Designing a nanobody against a peptidoglycan binding-like domain

A tryptophan on a target loop lies at the heart of this binding site, close to a proline and a leucine on a helix. The target is a peptidoglycan binding-like domain-containing protein from Candidatus Nealsonbacteria bacterium. Every structure here is modelled, and each effect on binding is a computed judgment of the predicted interface, not a measurement.

Target sequence: MTIEELKVKIAEISAFIAQLKAQIAQLLEKEVTEEIPANYRFTINLEYGQTNDDVRYLQIFLKAQGQEIYPEGIVSGWFGPLTKKAVIHFQEKYAQDILVPWELTAGTGFVGQTTRDKINEILGN

Starting nanobody: QVQLQESGGGLVQAGGSLRLSCAASGSTFSDYTMGWYRQAPGKLRELVAAINSAGFAEYADSVKGRFTISRDNAKNTVYLQMNSLKAEDTAVYYCNAERTTSRTTEDYWGQGTQVTVSS

The two are predicted to dock like this:
């Protein structure tokens, strides 16, 4: 293999490496993107202390509901005190659908069936 | 049972710093979400900062960038470093330990320590 053939091969490999680096950067950007996956539905209970992707999606949803619901807007994946407060605000905003069926007047901070049903309805899926 | 004792409060000038400590006694300190709350006269108790067992922390917007929560599980102690203090930070600061299991929520509070920020 000549020096010129080696230079051409190095250029080809370098271009391929650049393409792979761009794909890695794109995947990393997606990983930090604040989006709920298309057609995602809330199907399990969520509560204080949990850390998982379902909680991350809950936080994205609550942030989208506005400042009166989740002014802090933290998307961490941890159901902490601020997420609990935001769930309570959401439940009280939609008390007729979420709380009244359970004969409750105050938000609980527990993302149960009626809370999930309302979230999924708002998401339109 | 968990018992919590706060310390490090006091009088400080605006712009100053304080470090609060909360010593916990009892089993399994590492399993709890630890938090600092505060209550000024005539106001509701509000979250200042919380830190979970994995070290994730949350802060009230009013203290972000000025306060830092940390925990030392070996010493069963949680800390609140308060920098750039303002008059509106004047309150009684309470340490909290909370753990939720599938069957129960455990919630413990300290007696509080006074922080007073003067101009």
């Amino acid at each position: 293999m000549t020096i010129e053939e080696l230079k051409v091969k190095i250029a080809e490999i370098s271009a391929f490496i650049a393409q792979l680096k761009a794909q890695i950067a794109q995947l990393l950007e997606k990983e930090v993107t604040e989006e709920i996956p298309a057609n995602y539905r809330f199907t399990i209970n969520l509560e204080y202390g949990q850390t998982n992707d379902d909680v991350r999606y809950l936080q994205i949803f609550l942030k989208a509901q506005g400042q009166e619901i989740y002014p802090e807007g933290i998307v961490s994946g941890w159901f902490g005190p601020l997420t609990k407060k935001a769930v309570i605000h959401f439940q009280e905003k939609y008390a007729q659908d979420i709380l009244v069926p359970w004969e409750l007047t105050a938000g609980t901070g527990f993302v149960g069936q009626t809370t999930r049903d309302k979230i999924n309805e708002i998401l339109g899926n | 049972q968990v018992q919590l004792q706060e310390s490090g409060g006091g009088l400080v000038q605006a712009g100053g710093s304080l470090r609060l400590s909360c010593a916990a006694s009892g089993s399994t300190f590492s399993d709890y979400t630890m938090g600092w709350y505060r209550q000024a006269p005539g106001k509701l108790r509000e979250l200042v900062a919380a830190i979970n067992s994995a070290g994730f922390a949350e802060y009230a917007d009013s203290v972000k960038g000025r306060f830092t929560i940390s925990r030392d599980n070996a010493k069963n102690t949680v800390y609140l470093q308060m920098n750039s203090l303002k008059a509106e930070d004047t309150a009684v600061y309470y340490c909290n330990a909370e753990r939720t299991t599938s069957r129960t929520t455990e919630d413990y509070w300290g007696q509080g320590t006074q922080v007073t920020v003067s101009s």

Numbering is sequential along each chain and follows no antibody scheme. At the start, the target's tryptophan, W78, meets binder T33 in CDR1 and N52, F56 and E58 in CDR2. Binder L47 and A50 rest on target P81, while CDR3 reaches target Y48. This design is the first running best.

Trial 1 makes the replacement E98D in CDR3, where the glutamate lies against target Y48 and forms a salt bridge with target K84. The calculation favors it, and D98 is carried forward. The aspartate gives up the salt bridge but hydrogen-bonds to Y48, probably because the shorter side chain places its carboxylate better. Elsewhere, binder F56 gains contact with target T51, and binder E58 a hydrogen bond to target T83.

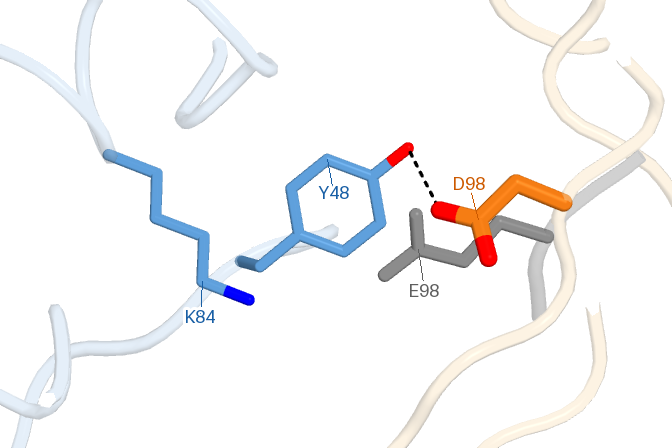
E98D, with the old side chain gray, the new one orange, and target Y48 and K84 blue. Dashes in these pictures mark polar contacts in a single prediction; the text follows the consensus of the predictions, so the two can differ.

Trial 2, Y59R, changes a CDR2 tyrosine that only grazes target E72, I74 and L82. It is favored and joins the running best. The arginine touches those residues just as lightly, but binder D61 now settles against target P71 and E72, its backbone hydrogen-bonding to E72. The benefit may be indirect, with the positive charge drawing this stretch toward the target's glutamate.

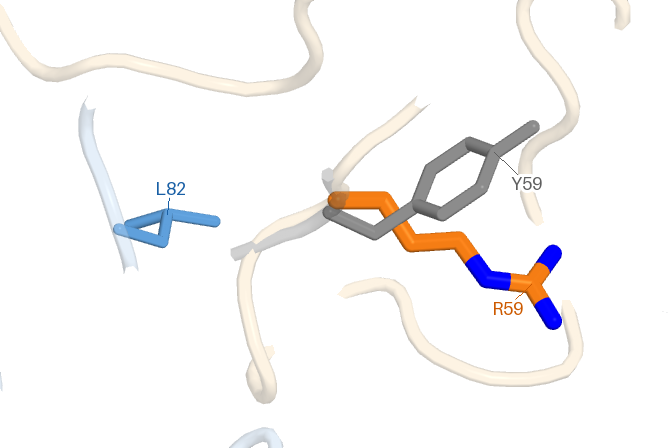
Y59R beside target L82, with the old binder laid onto the new pose.

Trial 3 tries A57E in CDR2, where the alanine's backbone hydrogen-bonds to target Q26. The calculation is essentially indifferent, so A57 stays. The glutamate lacks that bond and merely brushes target I74 and W78, suggesting that the bond contributes little here.

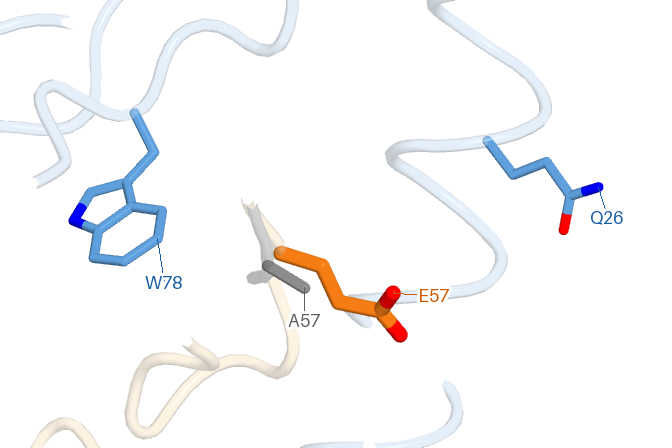
A57E with target Q26 and W78.

Trial 4 makes A50K at the CDR2 alanine resting on target P81. The replacement is strongly disfavored and is dropped. The binder adopts a different pose, with the lysine forming a salt bridge to target E47. A long, charged side chain probably cannot fit where a methyl group met the proline.

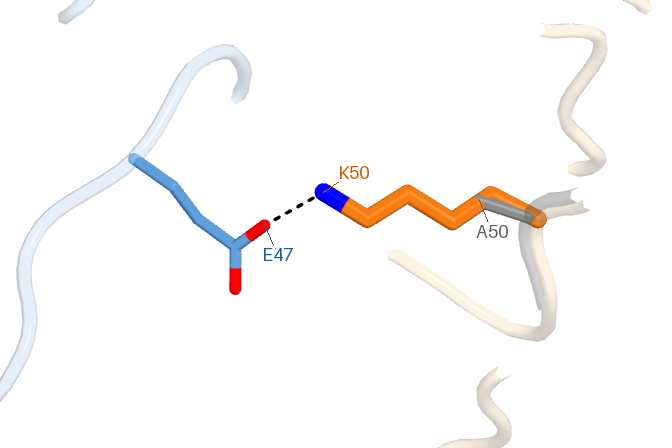
A50K and target E47, with the old binder laid onto the new pose.

Trial 5, G55W, replaces a CDR2 glycine in faint contact with target A22 and Q26. The calculation disfavors it, and the glycine remains. Although the tryptophan lies against target Q19, its bulk or the loss of glycine's backbone freedom may strain the loop.

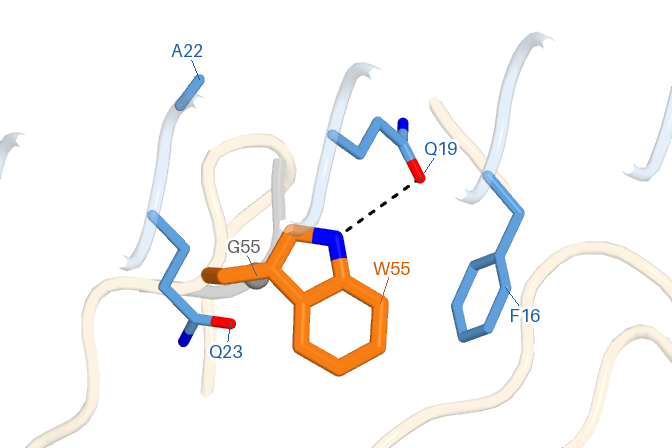
G55W with target F16, Q19, A22 and Q23.

Trial 6 makes F56V, where the phenylalanine touches target A22, T51 and W78. The result is about even, and F56 stays. Valine keeps only the W78 contact, which suggests that covering the tryptophan is this position's main job.

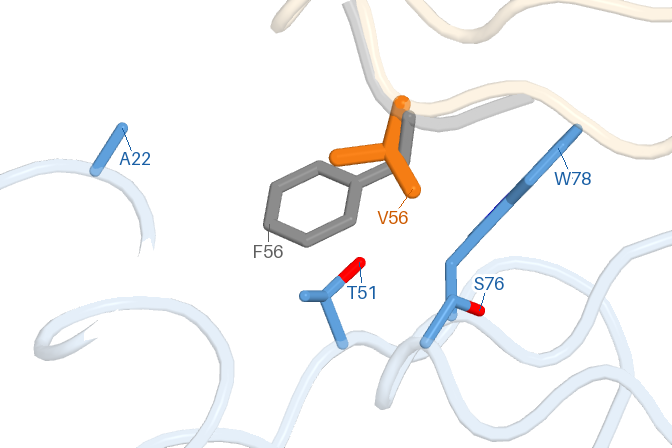
F56V with target A22, T51, S76 and W78.

Trial 7 is E58D. The glutamate contacts target I74, W78, G80 and L82, and hydrogen-bonds to the backbone of G80, L82 and T83 and the side chain of T83. Aspartate is favored by the calculation and enters the running best. It sits against target W78, P81 and L82, keeping only the bond to the L82 backbone. Binder S102 gains a hydrogen bond to target E47, while binder D61 loses its contact with target P71 and its bond to E72. Exposed backbone amides at the start of a helix suit a carboxylate, and the shorter one may allow a closer fit.

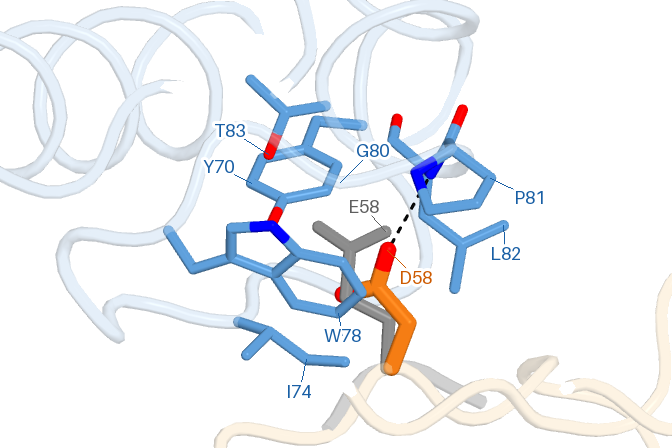
E58D with target I74, W78, G80, P81, L82 and T83.

Trial 8 combines A50V/D58L, altering both the alanine on target P81 and the aspartate bonded to the target's L82 backbone. The pair is heavily disfavored and discarded. No reliable pose emerges, so new contacts cannot be read. Crowding and the loss of the carboxylate are both plausible causes, which this trial cannot separate.

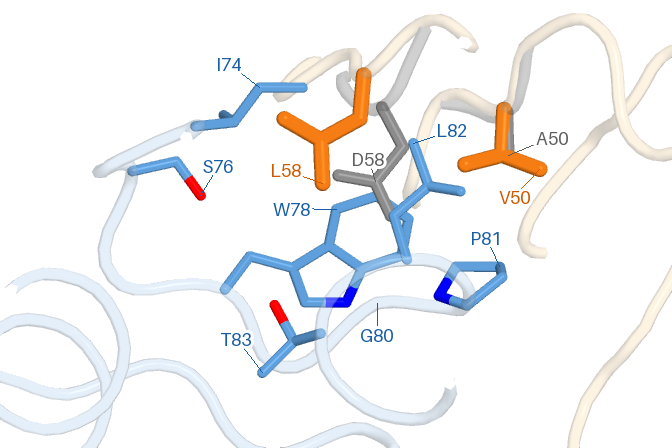
A50V/D58L laid onto the earlier pose, near target W78, P81 and L82.

Trial 9, N52Y, changes a CDR2 asparagine that leans on target W78. The calculation strongly disfavors it, leaving N52 in place. The binder's placement becomes uncertain, perhaps because there is no room for another ring beside the tryptophan.

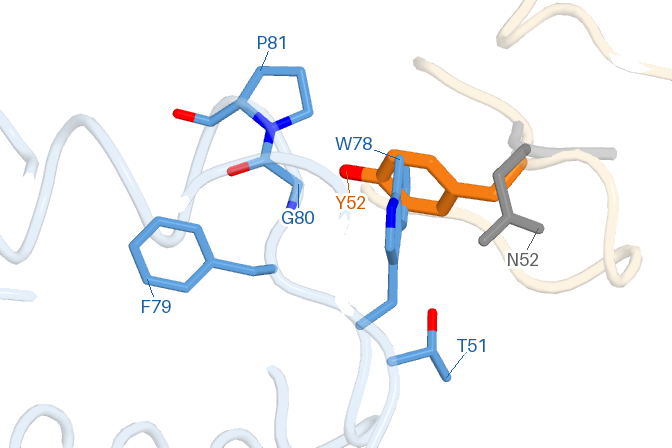
N52Y laid onto the earlier pose, near target T51, W78 and P81.

Trial 10 makes F56N/D58Y. The phenylalanine currently touches target T51, S76 and W78, and the aspartate touches target W78, P81 and L82. This variant is disfavored by a wide margin, and neither replacement is kept. The model finds no convincing arrangement. Lost nonpolar cover on W78 or a ring in the carboxylate's place could each be responsible.

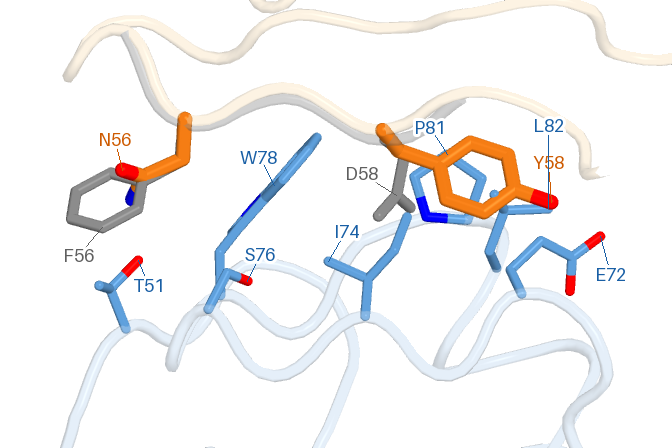
F56N/D58Y laid onto the earlier pose, near target T51, S76, W78 and L82.

Trial 11 tries N52D, again at the asparagine against target W78. It is sharply disfavored, so N52 stays. There is no dependable pose to inspect, but aspartate is nearly the same size as asparagine, which points to the added charge or the lost hydrogen-bond donor.

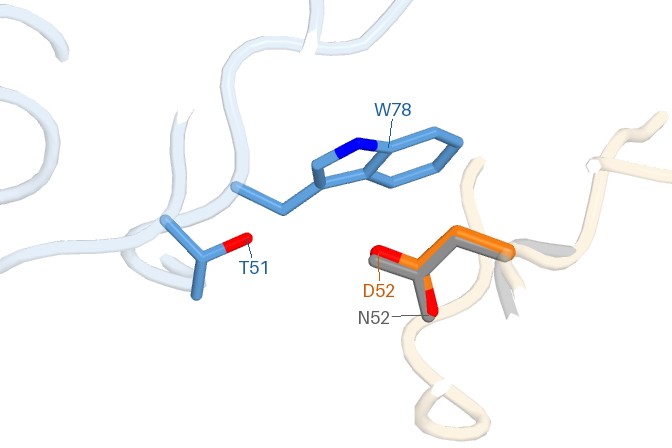
N52D laid onto the earlier pose, near target T51 and W78.

Trial 12 makes D58L alone, at the aspartate bonded to the target's L82 backbone. The calculation heavily disfavors it, and D58 is retained. The binder cannot be placed with confidence, plausibly because leucine's side chain cannot accept that hydrogen bond. This replacement is enough to account for trial 8, leaving the effect of A50V unknown.

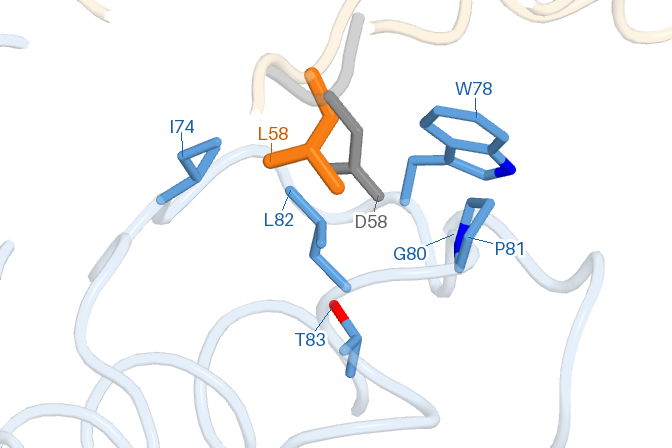
D58L laid onto the earlier pose, near target W78, G80, P81 and L82.

Trial 13, D58S, changes the same aspartate, nestled against target W78, P81 and L82. Serine is also strongly disfavored and set aside. The pose is again unresolved. Being small and polar appears insufficient, and since both glutamate and aspartate support the modelled interface, the carboxylate is probably what counts.

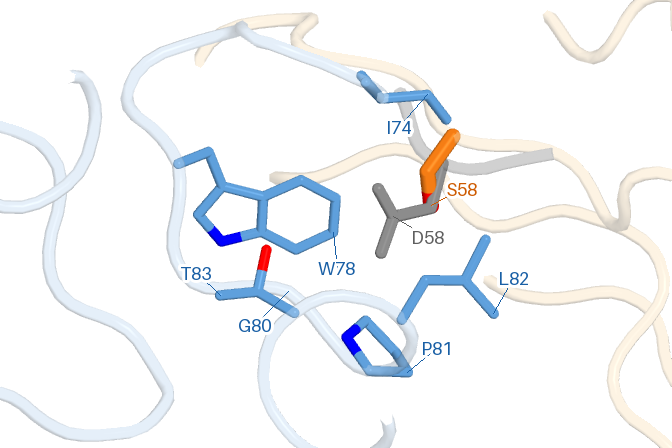
D58S laid onto the earlier pose, near target W78, P81, L82 and T83.

Trial 14 makes D98S at the CDR3 aspartate that hydrogen-bonds to target Y48. The calculation disfavors it by a large margin, so D98 remains. Serine scarcely reaches Y48, and binder S102 loses its bond to target E47, although binder D61 regains its backbone bond to target E72. Serine likely lacks the reach and charge with which either acid engages this patch.

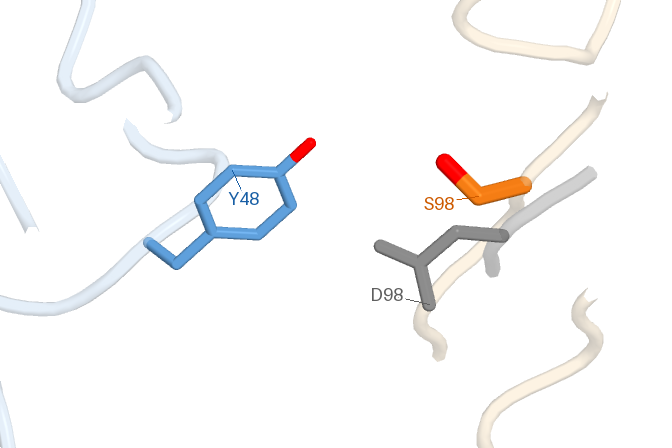
D98S with target Y48.

Trial 15 tries A50L at the alanine facing target P81. It is strongly disfavored, and A50 stays. No trustworthy pose results. Because uncharged leucine fares poorly just as lysine does, size is the likely shared problem.

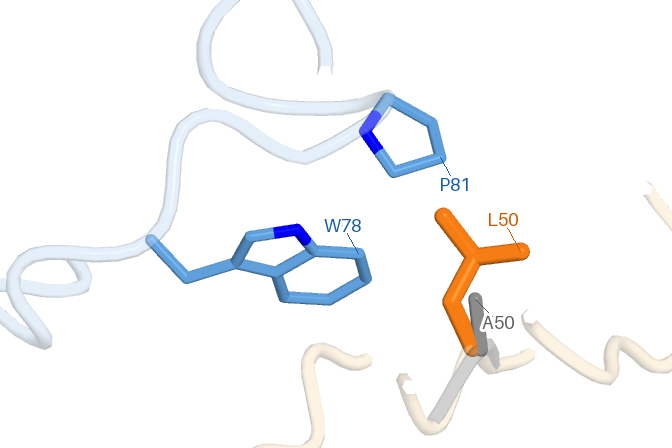
A50L laid onto the earlier pose, near target W78 and P81.

Trial 16 combines A57I/T101V. In the running best, A57 only skims target I74 and W78, and T101 in CDR3 has no lasting contact with the target. The calculation favors the pair, and both are carried forward. The isoleucine rests on target Q23 and its backbone hydrogen-bonds to target Q26, while the valine finds no regular partner. Binder D61 recovers its backbone bond to target E72, and binder S102 loses its bond to target E47. The added contact with the target's helix may help, but neither replacement is tested alone, so the credit belongs to the pair.

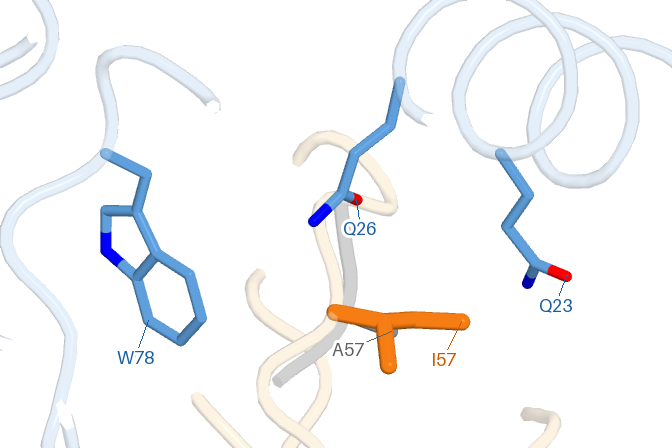
A57I with target Q23, Q26 and W78, the old binder laid onto the new pose.

Trial 17, I51Q, changes a CDR2 isoleucine that lightly touches target Q19 and Q23. The calculation has no clear preference, and I51 stays. Glutamine makes the same faint contacts, while binder R71 no longer rests on target Q19. Position 51 seems too peripheral for this exchange to matter.

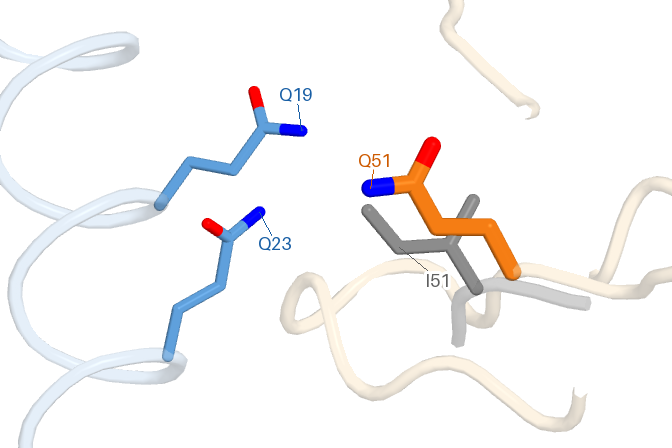
I51Q with target Q19 and Q23.

The best design overall comes from trial 16 and carries A57I/E58D/Y59R/E98D/T101V. It is strongly favored over the starting nanobody, and its interface is predicted with confidence.

Final nanobody: QVQLQESGGGLVQAGGSLRLSCAASGSTFSDYTMGWYRQAPGKLRELVAAINSAGFIDRADSVKGRFTISRDNAKNTVYLQMNSLKAEDTAVYYCNADRTVSRTTEDYWGQGTQVTVSS

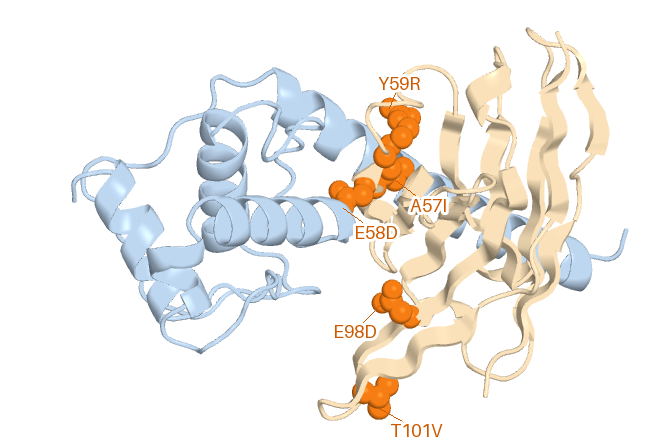
The whole final complex, with the target pale blue, the binder pale orange, and side chains that differ from the start as orange spheres.

The predictions favor a binder that fits closely around target W78, P81 and L82, with a short acid at position 58 to meet the L82 backbone and another at 98 to meet target Y48. Aspartate is preferred over glutamate at both. Binder A50 and N52 supply a small side chain against the proline and a neutral amide against the tryptophan, with T33 and L47, both untested, completing the patch. Either phenylalanine or valine gives suitable nonpolar cover at 56. At the margins, the predictions favor binder R59 and the pairing of I57 with V101. They argue against long side chains at 50, tyrosine or aspartate at 52, tryptophan at 55, and removing the carboxylate at 58 or 98.